# Mutating a minibinder against a bacterial thioredoxin

The target is a thiol-disulfide isomerase/thioredoxin from Pseudomonadota.

Target sequence: MTFRHGRSATFAAMLAAALVPAAGQAADMVLRPWPAAQPTPALKLAGLDGQPWDLAQLRGKVVVVNFWASWCGPCVAELPVLGALAGRPAWRGKVAVVGVNYKESLDTIKDFTGARSIPYPILRDRSGDMFKAWTAGVMPTTILVDRQGRARWRSAGEIDAGDTGLQRSIDALLAE

Starting binder sequence: MSEAERELRRIVRDFLKAQDLEGVFEIRRSRESDNEYEASIYVFDDDGERVTRRTEIRARLTSRGRLQVFFEED

In silico complex, binder last:
């Protein structure tokens, strides 16, 4: 029985096979897969009017969940992108956008949204427990939930208005 | 001034305003990244005499030009 040290080349070959996404995929990698070991958390919160909102009731739709705060500059800067997604006619009845506000008072949220047109519901994460469960501690965070209620993709940081990756990922989830 | 530092200064002021807090802050560049800045925020009590809490906000500009805000409170 002979023992040989010559296995170093095997690791290099495996790495080369794994490394090169297609050109458009590098831009899309700002969306990361939801961690496979983490179940989809519950999302059940009150809206600004006090009415309950529950992710479990949105089966059949792709849901875009956005975590934000009024003091978070990049969160504010991406609001027009999220508003455009929510208003896209091709997605009417098929995609829901929801904003989850991090630990701000109702008065703070209403003052902020009263000065802005936000065409989707805002939920109150008064304790910050949903932020902790759904994010890696980064704002803004946007999560894509599929039509079966499973978290699939997570983007950490401001969404660039010129990046179509979010739109393409939503369309792919709708086509499943 | 870098974009990440400029945005962090704005975020800190907006945070204090949105929370109706009085405090002082200092901002420094992260030792781990040229595009990351850290703010330590020291919040005063109701009388303005003592620091009662400390909050950390970091802002990072990724290589793709995306701003990320990290928030931590003691």
């Amino acid at each position: 029985m002979t023992f040989r040290h010559g296995r170093s080349a095997t690791f290099a070959a495996m790495l080369a096979a794994a490394l090169v996404p297609a050109a458009g995929q590098a831009a899309d990698m700002v969306l990361r897969p939801w961690p496979a070991a983490q179940p989809t958390p519950a999302l059940k919160l009150a809206g600004l009017d006090g009415q309950p909102w529950d992710l479990a009731q949105l089966r059949g739709k792709v849901v875009v969940v956005n975590f934000w705060a009024s003091w978070c500059g990049p969160c504010v800067a991406e609001l027009p992108v999220l508003g455009a997604l929510a208003g896209r006619p091709a997605w009417r009845g098929k995609v829901a956008v929801v904003g989850v506000n991090y630990k701000e008072s109702l008065d703070t949220i209403k003052d902020f949204t009263g000065a802005r047109s936000i065409p989707y519901p805002i939920l109150r994460d008064r304790s910050g427990d949903m932020f902790k469960a759904w994010t890696a501690g980064v704002m803004p965070t946007t999560i894509l939930v599929d039509r079966q209620g499973r978290a699939r993709w997570r983007s950490a940081g401001e969404i660039d208005a010129g990046d179509t990756g979010l739109q393409r990922s939503i369309d792919a989830l709708l086509a499943e | 001034m870098s974009e990440a530092e400029r945005e962090l200064r704005r975020i800190v002021r907006d945070f204090l305003k949105a929370q109706d807090l009085e405090g002082v802050f200092e901002i420094r560049r992260s030792r781990e990244s040229d595009n990351e800045y850290e703010a330590s925020i020291y919040v005063f009590d109701d009388d303005g005499e003592r620091v009662t809490r400390r909050t950390e906000i970091r802002a990072r500009l990724t290589s793709r030009g995306r701003l990320q805000v990290f928030f931590e409170e003691d």

All structures and outcomes here are computed predictions, and none has been checked by experiment.

Step 1. Q: What do Asp14Leu and Val69Met do to the starting binder? Asp14, in helix 1, rests against the target's Trp71. Val69, in strand 4, contacts the target's Cys72 and Pro74 and shares a backbone hydrogen bond with its Met139. A: The variant is far inferior by the score, so the start remains the incumbent. No reliable complex emerges. Methionine may be too long for valine's spot, though either mutation could be responsible.

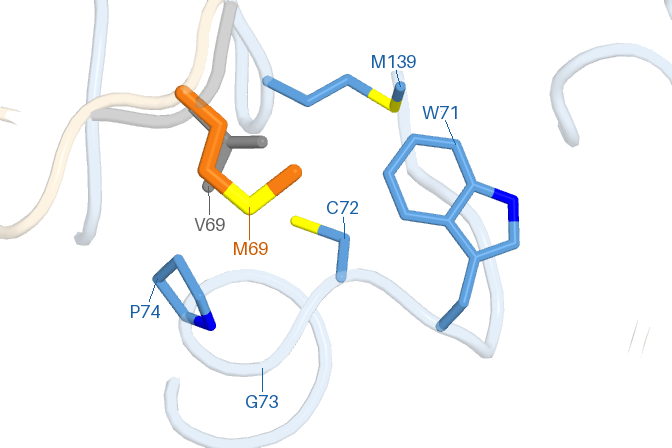
Val69Met on the earlier design's pose, with the old side chain gray, the new one orange and the target's Trp71, Cys72, Pro74 and Met139 blue. Throughout, dashed lines are the polar contacts of just the one model drawn; a bond that most other predictions lack is treated as absent in the text.

Step 2. Q: How does Arg66His fare? In strand 4, Arg66 lies against the target's Val30 and hydrogen-bonds to its Ser155 and the backbone of Gly157 and Glu158. A: Predicted affinity is higher, and this becomes the incumbent. His66 hydrogen-bonds to the target's Glu158 and Asp160, and binder Arg64 gains a salt bridge to Asp160. Engaging this acidic loop apparently outweighs the losses: binder Leu67 loosens from Pro74 and drops its backbone bond with Glu158, while binder Val69 leaves Cys72.

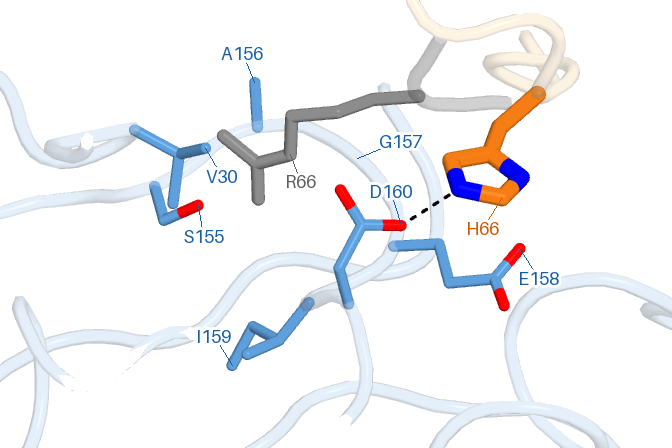
Arg66His beside the target's Val30, Ser155, Glu158 and Asp160.

Step 3. Q: What about Ser40Lys with Leu67Phe? Ser40, in strand 2, has no consistent target contact, and Leu67, in strand 4, only grazes the target's Pro74. A: The pair is inferior by the score and is dropped. Phe67 settles against Pro74, binder His66 leans on the target's Asp160, and Lys40 stays clear of the target. The added contacts do not explain the decline.

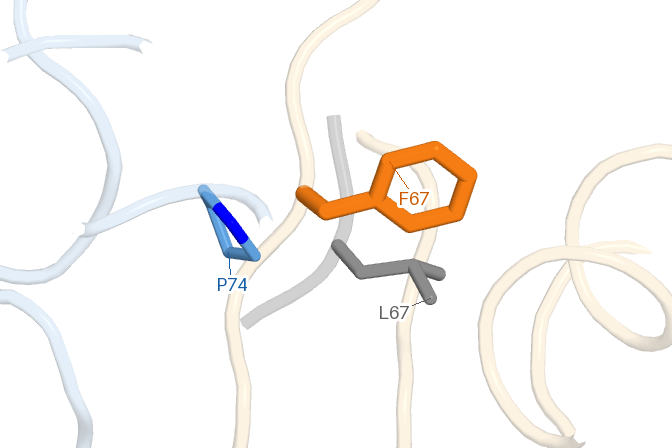
Leu67Phe next to the target's Pro74.

Step 4. Q: Does Tyr37Ser matter, at a strand 2 position with no lasting hold on the target? A: Predicted affinity is lower, so the incumbent stays. Ser37 makes no contact either, although binder His66, Leu67 and Glu73 pick up contacts with the target's Asp160, Pro74 and Tyr102, respectively. The cost may lie within the binder, where an aromatic ring could support the sheet.

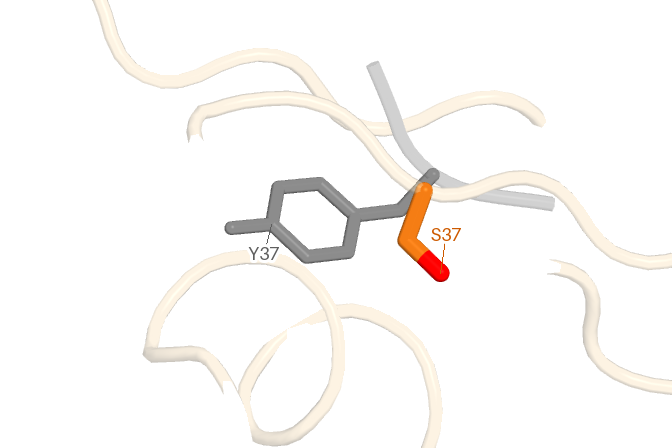
Tyr37Ser, with no target residue near enough to draw.

Step 5. Q: What happens with Leu67Pro, where the strand 4 leucine just brushes the target's Pro74? A: By the score it is far inferior, and it is discarded. The model cannot place the binder with confidence. Proline lacks an amide hydrogen and restricts the backbone, so it probably distorts the strand that runs along the target.

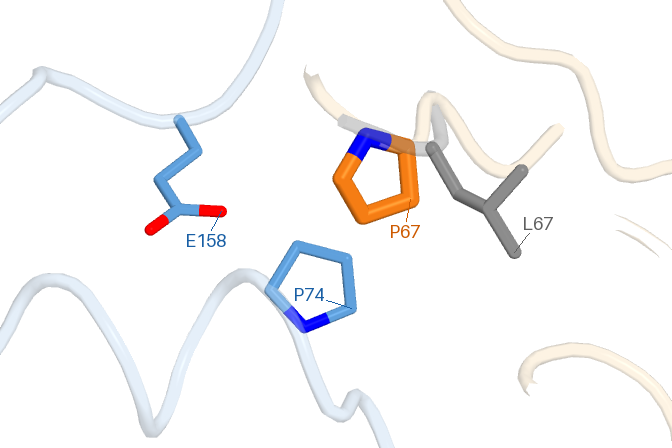
Leu67Pro on the earlier design's pose, near the target's Pro74 and Glu158.

Step 6. Q: How do Gln68Leu and Phe71Val, both in strand 4, compare with the incumbent? Gln68 contacts the target's Val138 and hydrogen-bonds to its Ala156 backbone. Binder Phe71 sits against the target's Trp71 and Tyr102. A: Predicted affinity is much higher, and both mutations are kept. Leu68 makes nonpolar contact with Val138 and Ala156. Val71 retains the aromatic partners, adds the target's Phe131 and forms a backbone hydrogen bond with its Gly137. Binder Val69 also regains the target's Cys72. A compact, strand-favoring valine may let the backbone approach more closely while leucine covers a greasy patch, but their shares cannot be separated.

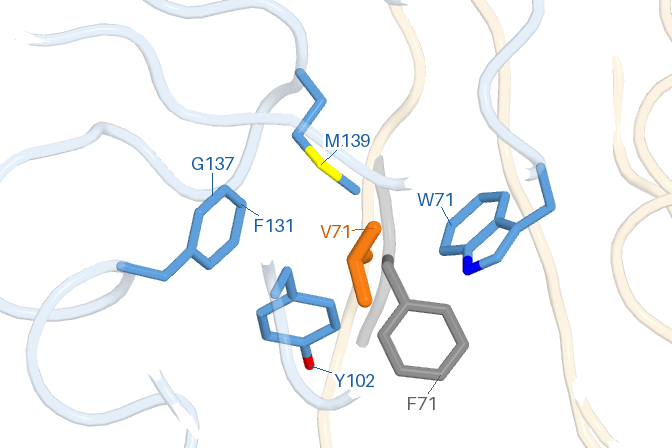
Phe71Val among the target's Trp71, Tyr102, Phe131, Gly137 and Met139.

Step 7. Q: What comes of Ile57Val plus Arg64Ile? Ile57, in strand 3, touches the target's Trp71. The loop residue Arg64 contacts the target's Met29, hydrogen-bonds to its Glu158 backbone and pairs with its Asp160. A: The result is far inferior by the score, and neither is kept. The binder shifts position, Val57 no longer holds Trp71, and Ile64 lies against the target's Ala26. Losing the salt bridge and shortening a tryptophan contact could both contribute.

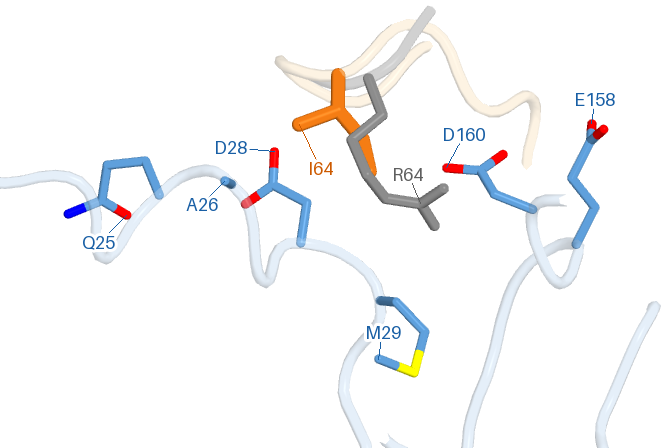
Arg64Ile with the target's Ala26, Met29, Glu158 and Asp160.

Step 8. Q: What is the effect of Glu3Ala and Ser63Pro? Glu3, in helix 1, has no regular target partner, while Ser63, in a loop, skims the target's Asp28. A: Predicted affinity is about the same, and the incumbent stands. Neither new residue keeps a target contact, which suggests that both positions are peripheral.

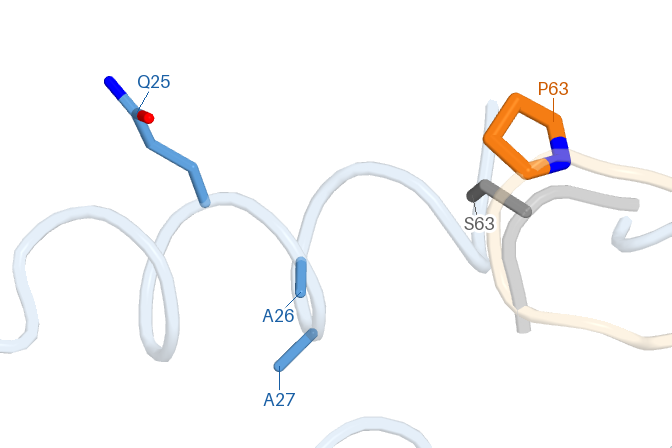
Ser63Pro near the target's Gln25, Ala26 and Ala27.

Step 9. Q: And Ser63Pro alone, replacing the loop serine that skims the target's Asp28? A: It is level with the incumbent by the score and is not adopted. Pro63 has no persistent contact, while binder Arg64 picks up the target's Ala26. This loop seems to accommodate proline as strand position 67 did not, and Glu3Ala evidently masked no sizeable effect.

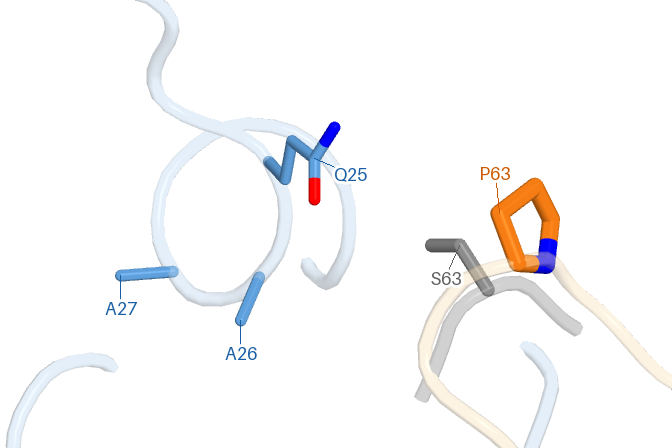
Ser63Pro as a single mutation, beside the target's Gln25, Ala26 and Ala27.

Step 10. Q: Where does Phe70Ile lead? In strand 4, Phe70 rests on the target's Val138. A: Predicted affinity is essentially unchanged, so phenylalanine stays. Ile70 only lightly meets the target's Gly137 and Val138. Binder Val71 loses the target's Trp71, and binder Arg64 gains its Ala27. The ring appears dispensable when another hydrophobic, strand-favoring residue replaces it.

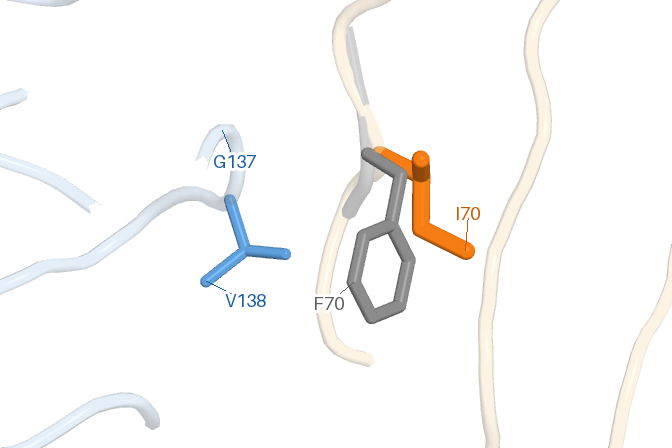
Phe70Ile alongside the target's Gly137 and Val138.

Step 11. Q: What does Glu49Arg do in a binder loop that makes no steady contact at this position? A: The two designs are comparable by the score, and the incumbent remains. Arg49 finds no target partner either, so the charge reversal is probably too remote to matter.

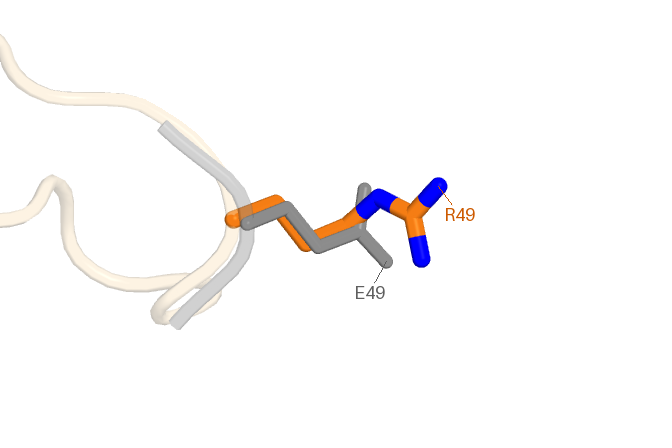
Glu49Arg, with no target residue within drawing range.

Step 12. Q: How do Ile57Ser and Leu61Phe perform in strand 3? Ile57 lies against the target's Trp71, and Leu61 has no stable target contact. A: Predicted affinity is far lower, and the pair is set aside. No trustworthy binding arrangement is found. Serine removes nonpolar bulk beside the tryptophan, echoing the shortening in step 7, but Phe61 could also disturb the binder's fold.

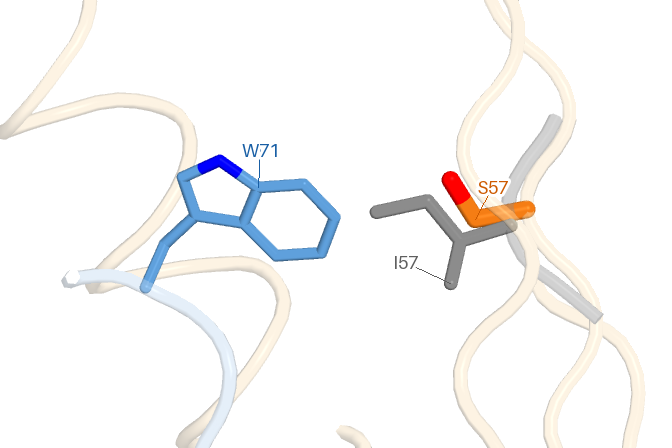
Ile57Ser on the earlier design's pose, by the target's Trp71.

Step 13. Q: What follows from Phe15Asn with Leu68Lys? Phe15, in helix 1, contacts the target's Trp71, and Leu68, in strand 4, covers its Val138 and Ala156. A: This variant ranks far inferior by the score and goes no further. Its placement on the target is uncertain. Asparagine gives up an aromatic contact and lysine brings charge to a nonpolar patch, so either might account for the drop.

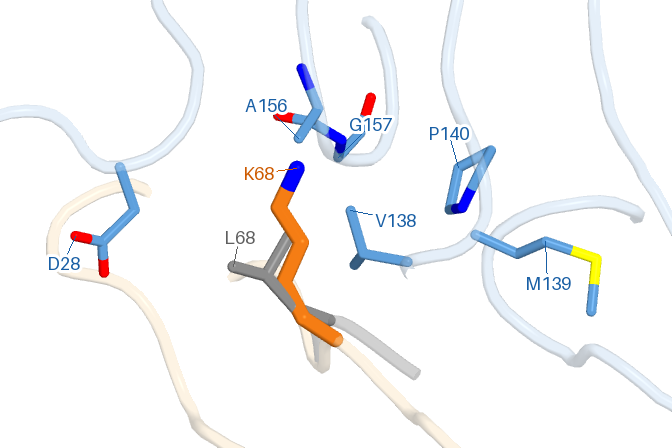
Leu68Lys on the earlier design's pose, near the target's Val138, Met139 and Ala156.

Step 14. Q: What about Ile11Met and Thr55Val? Ile11, in helix 1, touches the target's Trp71, while Thr55, in strand 3, has no sustained target contact. A: Predicted affinity is higher, giving a new incumbent. Met11 reaches both Trp71 and Cys72 on the target, and Val55 still has no partner there. Binder Glu73 gains the target's Lys103, while binder Ala18 slips off Trp71. Methionine's longer, flexible chain may fit this surface well, or valine may steady the binder's sheet; neither is tested alone.

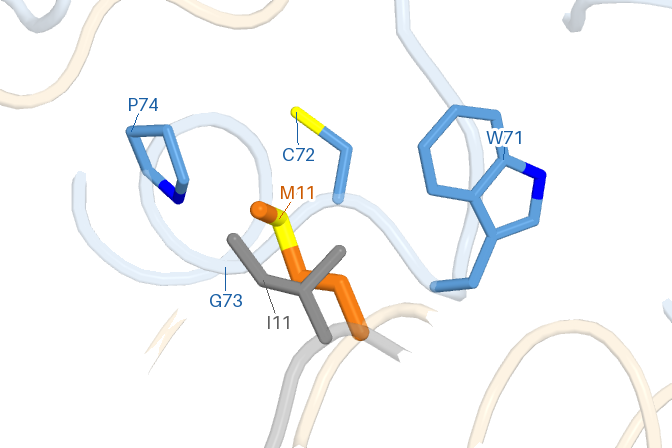
Ile11Met beside the target's Trp71, Cys72, Gly73 and Pro74.

Step 15. Q: How do Phe70Met and Val71Lys fare in strand 4? Phe70 contacts the target's Val138. Binder Val71 nestles among the target's Trp71, Tyr102, Phe131 and Met139, with a backbone bond to its Gly137. A: By the score the pair is far inferior, and the incumbent holds. The prediction yields no dependable complex. Position 70 accepted isoleucine earlier, so lysine's charge in a hydrophobic pocket is the likelier cause, though methionine is not cleared.

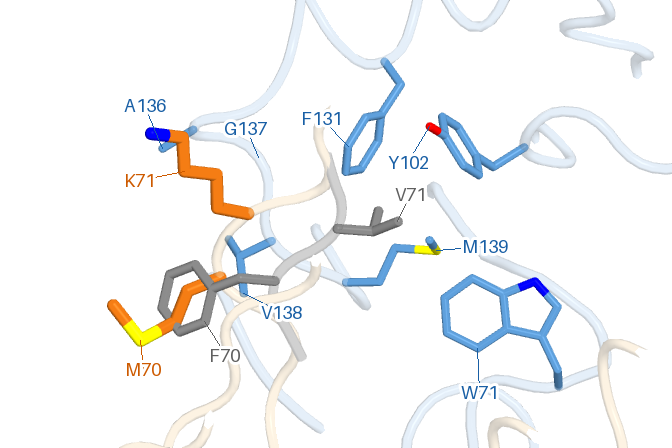
Val71Lys and Phe70Met on the earlier design's pose, with the target's Trp71, Tyr102, Phe131, Val138 and Met139.

The best design overall comes from step 14 and carries Ile11Met, Thr55Val, Arg66His, Gln68Leu and Phe71Val. It is far superior to the start by the score, and its interface is predicted with confidence.

Final binder sequence: MSEAERELRRMVRDFLKAQDLEGVFEIRRSRESDNEYEASIYVFDDDGERVTRRVEIRARLTSRGHLLVFVEED

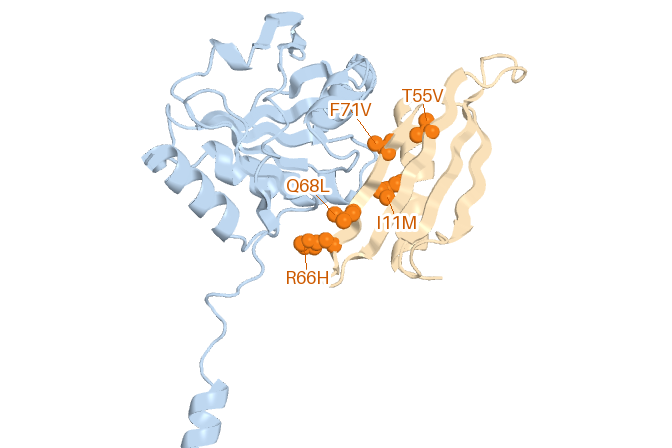
The final complex, with the target pale blue, the binder pale orange and the side chains that differ from the start as orange spheres.

What does this target want? The predictions favor a binder strand that pairs with the target's backbone, through binder Val69 to Met139 and binder Val71 to Gly137. Its side chains are best hydrophobic and modest in size: valine at 69 against the target's Cys72 and Pro74, leucine at 68 over its Val138 and Ala156, and valine at 71 in its aromatic pocket. Position 70 accepts phenylalanine or isoleucine. The target's Trp71 is the hub, surrounded by binder Met11, Asp14, Phe15 and Ile57 as well as both of those valines.

At the edges, the predictions favor polar partners: binder His66 and Arg64 for the target's acidic Glu158 and Asp160, and binder Glu73 in a salt bridge with its Lys103. They argue against proline at 67 and serine in place of the binder's Tyr37. On the weaker evidence of paired mutations, they also discourage lysine at 68 or 71, smaller or polar residues at 15 and 57, and giving up Arg64.